The target is bacterial translation initiation factor IF-1, a small protein that binds the ribosome as protein synthesis begins.

Target sequence: MVKEGVLERDGEVLEALPAGFFKVKLKDIETLIRCKKSGKMNQSHISIISGDWVKVEVNQYDMAQGRIVYRYNDYKNQQQHAVAAA

The site lies mostly on strands and loops. Its strands present the aromatic F21, the small G20 and G66, the polar Q65, and the positively charged R34, K36 and R67. Loops contribute A19, N59, Y61 and D62, among others.

The binder is a 73-residue minibinder that meets this surface mainly through its third helix, with help from the first two helices and the loop between them.

Starting binder: PLSVEEGLRLLRREVAFPPEVYDEAARDFRRLVREGRLPRGGRYRTLEEFADEFYEVYMDVAERMARRARAAQ

The predicted pose of the binder on its target:
Amino acid sequence: MVKEGVLERDGEVLEALPAGFFKVKLKDIETLIRCKKSGKMNQSHISIISGDWVKVEVNQYDMAQGRIVYRYNDYKNQQQHAVAAA
Amino acid sequence: PLSVEEGLRLLRREVAFPPEVYDEAARDFRRLVREGRLPRGGRYRTLEEFADEFYEVYMDVAERMARRARAAQ
């Protein structure tokens, strides 16, 4: 069930910003959003760098802000190669 | 070290938050600090440490406000 008021989107991390924020470009939208790792990710010491693909929670009340909740390891390039081999 | 008020001021300069959400989040954050319910106890060495805790409160407030707006329709 989709959580009311929160949208889940995939995006590519473009760069790190001051105070531990990241600039993320959402996959299906030309909008860049400012994101921060979730508390769970910080507790797990998950690192984010430019070029990583991430899942973000975007809030409807402030669409310019997001919370990174997952880091993909092989989002596009591995899937493209796997499809071609089939 | 950053106080809560210094962190709020500096972070507002760094990020353009919608005022209504920010004001409610700041109020909730101050209350949580006063009640001793935050891991760092309202004391921060860097803006990043402050933002780590504040942003979780901010996003929770934004979510609640979005739910209230839908329920009021």

All structures and binding effects here are computed, not measured, and may be mistaken. Each round makes a change to the binder and compares the result with the parent, the best design up to that point.

## Round 1: E48F

Binder E48, in the third helix, rests against target A19 and G20. The change replaces its flexible, charged side chain with an aromatic ring.

Predicted affinity falls sharply, and the binder no longer has a reliable placement on the target. A rigid ring may be too bulky for such a close approach to the target backbone. The starting design remains the parent.

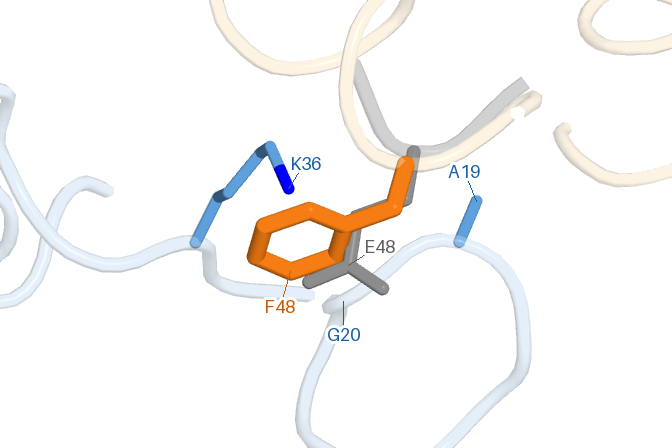
E48F beside target A19, G20 and K36, with the old side chain gray, the new one orange and target residues blue. In every panel, a dashed line is a polar contact in that particular model; the discussion ignores those that don't recur across predictions.

## Round 2: Y55A

Binder Y55, in the third helix, contacts target F21, K36 and G66. It also hydrogen-bonds to target Q65 and the backbone of R34 and G66. Alanine cuts it back to a methyl group.

The variant is predicted to bind worse and is dropped. Its position on the target becomes uncertain. Ring and hydroxyl go together here, so this round alone cannot say which is missed.

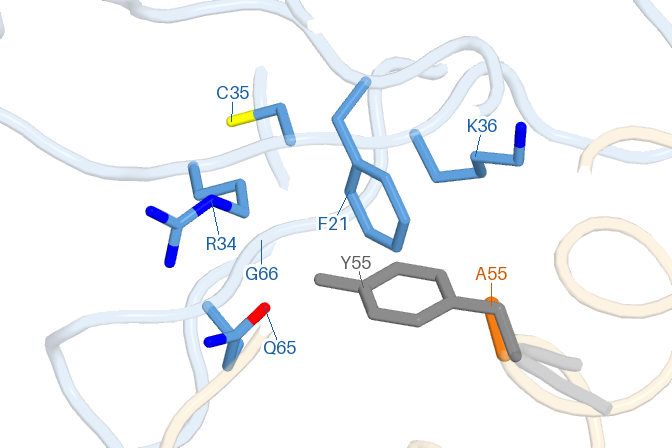
Y55A with target F21, R34, K36, Q65 and G66.

## Round 3: R67Q

The binder's R67, late in the third helix, lies against target E4. Glutamine removes its positive charge.

Predicted affinity holds steady, and the parent stays. Glutamine still touches target E4, while binder R70 gains a salt bridge to that residue. The charge at position 67 seems dispensable, perhaps because a neighbor can supply one.

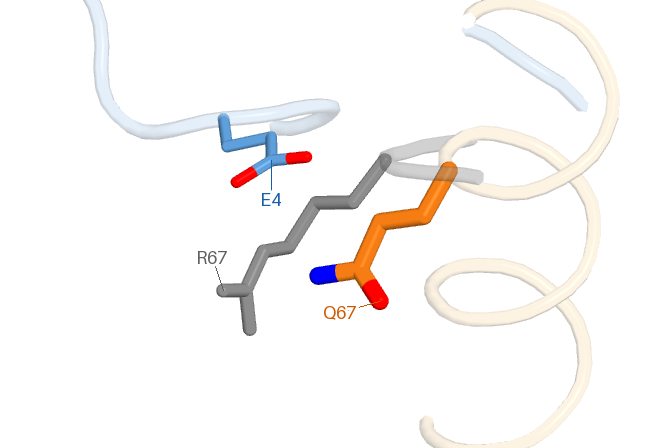
Binder change R67Q next to target E4.

## Round 4: E48P

Binder E48, which contacts target A19 and G20, now becomes proline.

This design is predicted to bind worse and is set aside. Proline keeps the contact with target A19 but loses G20, and it can also strain a helix. Glutamate may suit this spot because it is both flexible and helix-friendly, unlike the rigid side chains tried in its place.

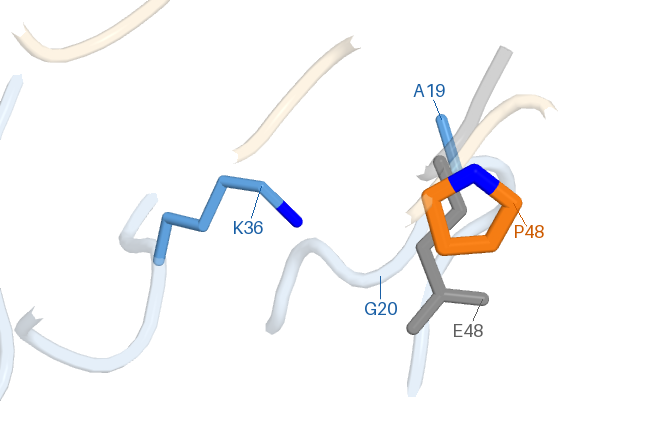
E48P near target A19, G20 and K36.

## Round 5: V15D

Binder V15 sits in the loop after the first helix, against target F21 and R34. Aspartate puts a negative charge there.

Predicted affinity falls, so valine stays. The aspartate makes no consistent contact with the target, even with R34 nearby, though binder R70 gains a salt bridge to target E4. The likely cost is the loss of nonpolar cover for target F21.

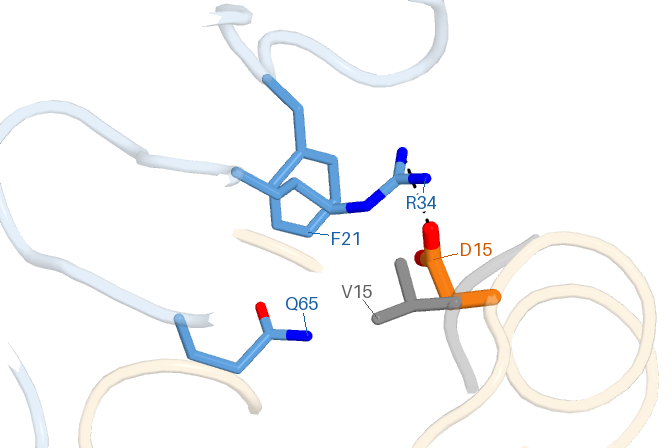
V15D with target F21, R34 and Q65.

## Round 6: V15W

The same binder valine, touching target F21 and R34, is replaced by the much larger tryptophan.

The design is predicted to bind about as well as the parent, which is retained. Tryptophan keeps the old contacts, reaches target P18 and A19, and forms a hydrogen bond from its backbone to target R34. Meanwhile, binder Y55 loses its hydrogen bond to target Q65. The position appears to need nonpolar character, with no net reward for extra size.

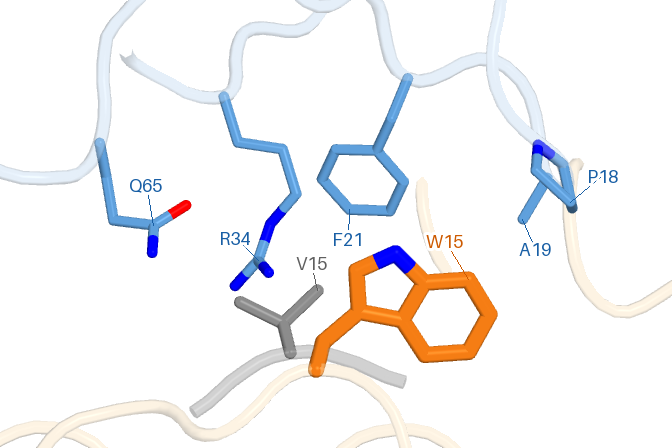
V15W among target P18, A19, F21, R34 and Q65.

## Round 7: Y58Q

Binder Y58, in the third helix, hydrogen-bonds to target D62. Glutamine offers a smaller polar side chain.

Predicted affinity is essentially unchanged, and the change is not kept. Glutamine only grazes target D62. Elsewhere, binder E63 gains a salt bridge to target R67 but also comes near the like-charged target E57. The tyrosine's hydrogen bond may be worth little, or these shifts may mask its loss.

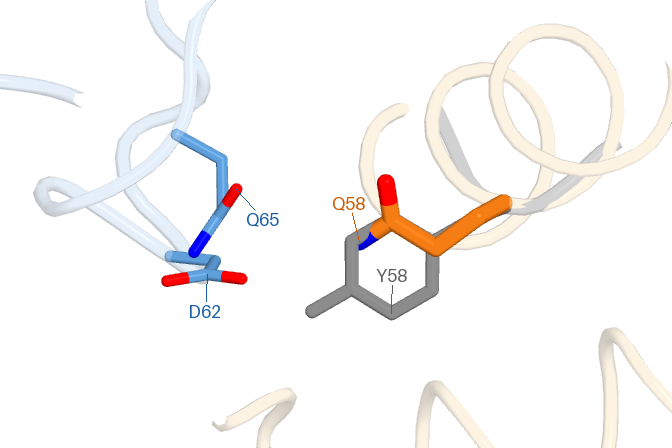
Y58Q beside target D62 and Q65.

## Round 8: D52E

Binder D52, in the third helix, lies against target K36 and forms a salt bridge with it. Glutamate keeps the charge and adds one methylene group.

The variant is predicted to bind worse, leaving the parent in place. Glutamate gives up target K36 and hydrogen-bonds to target N42 instead. The longer side chain apparently carries the charge past its partner.

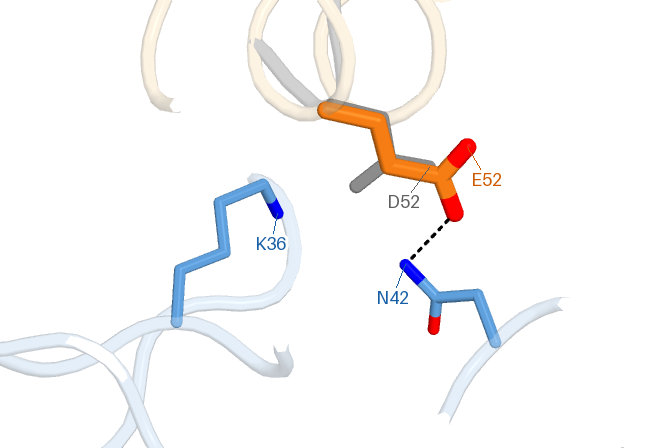
D52E with target K36 and N42.

## Round 9: Y55F

Binder Y55 contacts target F21, K36 and G66, with hydrogen bonds to Q65 and the backbone of R34 and G66. Phenylalanine removes only its hydroxyl.

Predicted affinity rises, and this design becomes the parent. The hydrogen bonds are gone, but the ring sits against target F21, K36, Q65 and G66. Binder E63 also gains a salt bridge to target R67 while nearing target E57.

Read alongside Y55A, this suggests that the ring is what matters. A hydroxyl must shed water to enter an interface, and its hydrogen bonds here may not repay that cost.

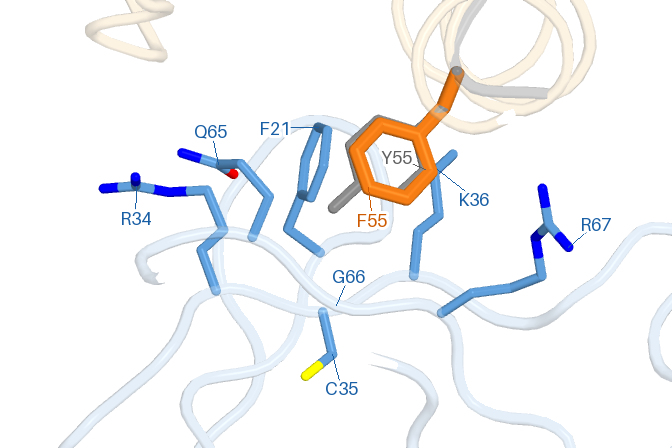
Y55F with target F21, R34, K36, Q65, G66 and R67.

## Round 10: D52E

The aspartate-to-glutamate change is repeated with F55 present. Binder D52 still touches target K36 and pairs with its charge.

Predicted affinity falls, and D52 is retained. Glutamate again turns to target N42, now resting against it as well as hydrogen-bonding. In both backgrounds, N42 seems a poor substitute for the salt bridge to K36.

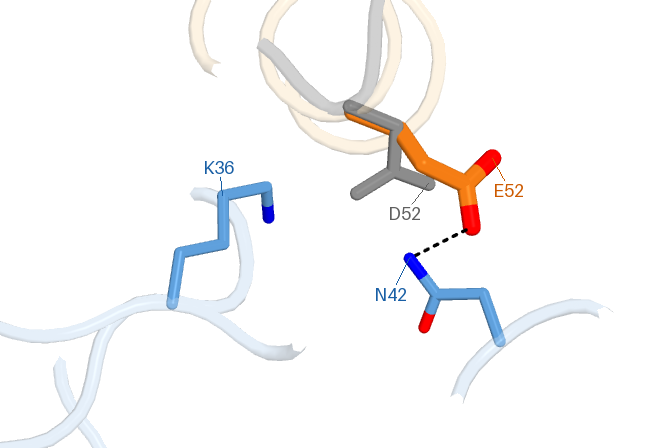
D52E near target K36 and N42.

## Round 11: P18W

Binder P18, in the loop before the second helix, touches target D62. Tryptophan puts a broad aromatic side chain there.

There is no clear change in predicted affinity, so the parent stands. Tryptophan reaches target Y61 as well as D62, but neighboring binder F17 loses its contact with target Q65. The gain and loss may cancel.

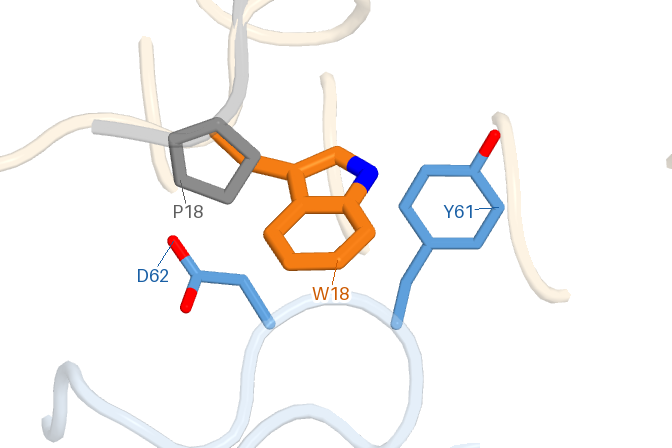
Binder change P18W beside target Y61 and D62.

## Round 12: M59T

Binder M59 extends from the third helix onto target G66 and R67. Threonine is shorter, more polar and branched near the backbone.

The result is predicted to bind worse and is discarded. Threonine only brushes target R67, and binder D60 loses its salt bridge to that arginine. New contacts from binder F55 to target R67 and from binder A62 to target N59 do not compensate. Methionine's long nonpolar reach is probably needed to cover this strand.

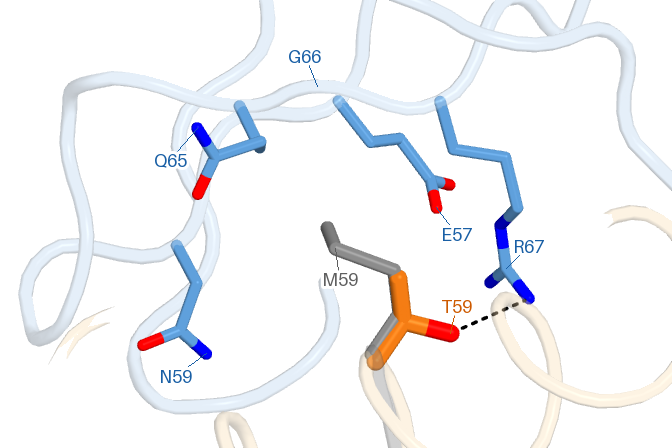
M59T with target E57, N59, Q65, G66 and R67.

## Round 13: M65V

Binder M65, further along the third helix, leans on target Y61. Valine is also nonpolar, but shorter and branched.

Predicted affinity falls, and methionine stays. Valine still touches target Y61, and binder F55 and A62 gain contacts with target R67 and N59, respectively. The contacts do not explain the decline, though valine's weaker preference for helices could contribute.

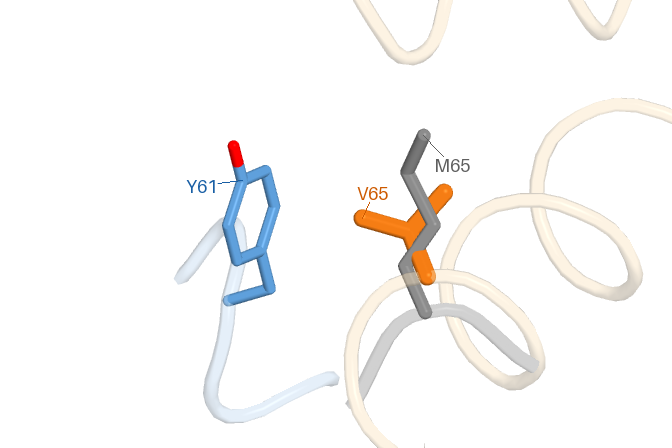
M65V against target Y61.

## Round 14: D52W

Binder D52, the salt-bridge partner of target K36, becomes a large, uncharged tryptophan.

The design is predicted to bind much worse and is dropped. No dependable binding arrangement emerges. Tryptophan cannot make the salt bridge and may crowd the surrounding surface. Together with the glutamate results, this suggests that both charge and short length matter here.

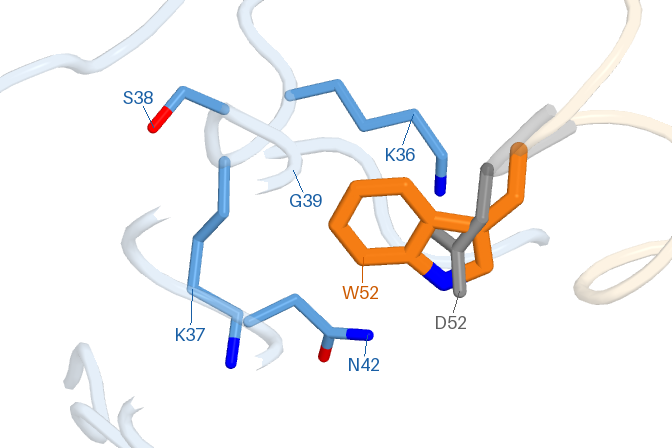
D52W with target K36, K37, S38, G39 and N42.

## Round 15: F17E

Binder F17, in the loop before the second helix, rests on target Q65. Glutamate exchanges its ring for a negative charge.

Predicted affinity falls, so the parent is unchanged. Glutamate makes only glancing contact with target D62, A64 and Q65, and the surrounding interface shifts. Binder V15 loses target R34, and binder D60 loses its salt bridge to target R67. Binder V15 and Y58 pick up target Q65, and the backbone of binder E14 hydrogen-bonds to target R34. The ring may have been holding the loop in a useful shape.

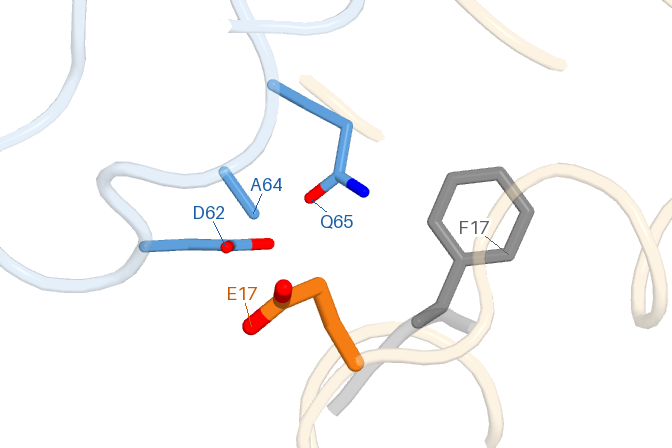
F17E near target D62, A64 and Q65.

## Round 16: E63F

Binder E63, in the third helix, touches target V6 and forms a salt bridge with target R67, but sits near the negatively charged target E57. Phenylalanine makes the position nonpolar.

The variant is predicted to bind about the same and is not carried forward. The ring lies against target V6, E57 and N59. Added packing and relief from repulsion may balance the lost salt bridge.

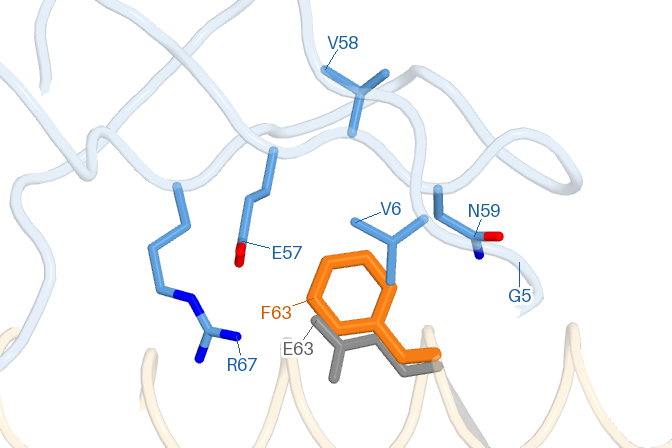
E63F with target V6, E57, N59 and R67.

## Round 17: A62S

Binder A62, in the third helix, makes only faint contact with target N59 and Y61. Serine adds a hydroxyl.

This design is predicted to bind better and becomes the parent, carrying both F55 and S62. Serine hydrogen-bonds to target N59, and binder E63 now touches that residue too. The small hydroxyl seems to find a polar partner without needing much extra room.

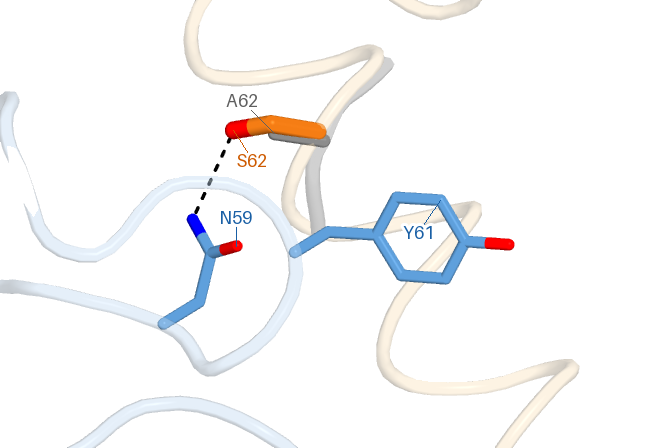
A62S beside target N59 and Y61.

## Round 18: P18L

The binder's loop residue P18, which touches target D62, is changed to leucine.

Predicted affinity rises, and L18 joins the parent. Leucine contacts both target Y61 and D62, while binder Y58 loses its packing against D62. Tryptophan reached the same residues without a predicted gain, so touching Y61 is not the whole explanation. Leucine may fit the space more comfortably, although the comparison is imperfect because tryptophan was tried before S62 was present.

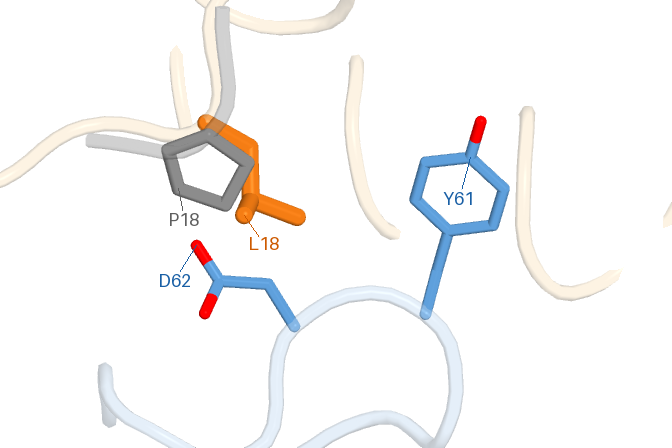
Binder change P18L with target Y61 and D62.

## Round 19: F55P

Binder F55 sits against target F21, K36, Q65 and G66. Proline replaces it within the third helix.

Predicted affinity falls steeply, and the parent is kept. The binder cannot be placed on the target with any certainty. Like alanine, proline removes the aromatic ring, and it probably also distorts the helix that carries most of the interface.

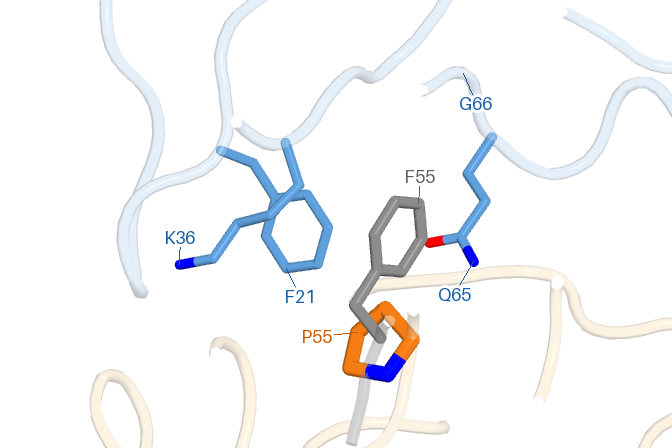
F55P with target F21, K36, Q65 and G66.

## The resulting design

The best design combines Y55F, A62S and P18L. It is predicted to bind much better than the starting binder, with a confidently modelled interface.

Final binder: PLSVEEGLRLLRREVAFLPEVYDEAARDFRRLVREGRLPRGGRYRTLEEFADEFFEVYMDVSERMARRARAAQ

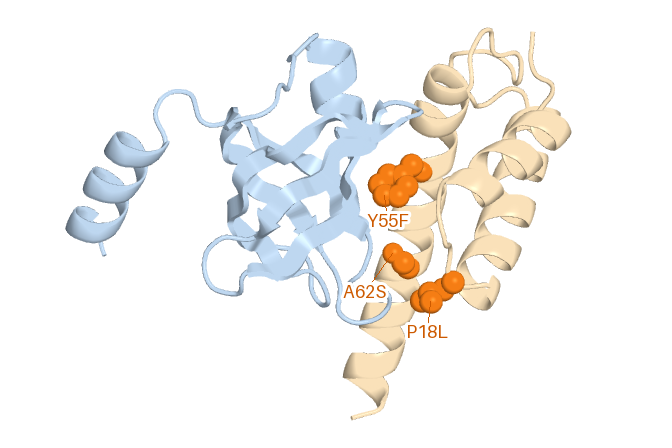
The whole final complex, with the target pale blue, the binder pale orange and side chains that differ from the start shown as orange spheres.

## What this target wants

The predictions favor an aromatic ring at binder position 55, against target F21, K36, Q65 and G66, with phenylalanine preferred over tyrosine. Beside it, they favor a short acidic residue at binder 52 to pair with target K36, and a long nonpolar methionine at binder 59 to cover target G66 and R67. Glutamate at binder 48, against target A19 and G20, fares better than either replacement tried.

Around target N59 and Y61, the predicted preferences are a small hydrogen-bonding serine at binder 62, methionine at 65 and leucine at 18. The binder's loop also does best with a nonpolar residue at 15, over target F21, and with its phenylalanine at 17 left in place. Binder positions 58, 63 and 67 appear more tolerant, though each was tested with only one alternative.

The predictions argue against proline at binder 48 or 55, bulky rings at 48 or 52, and negative charges at 15 or 17. They also disfavor shortening the binder's methionines at 59 and 65, or lengthening its aspartate at 52 even when the charge is preserved.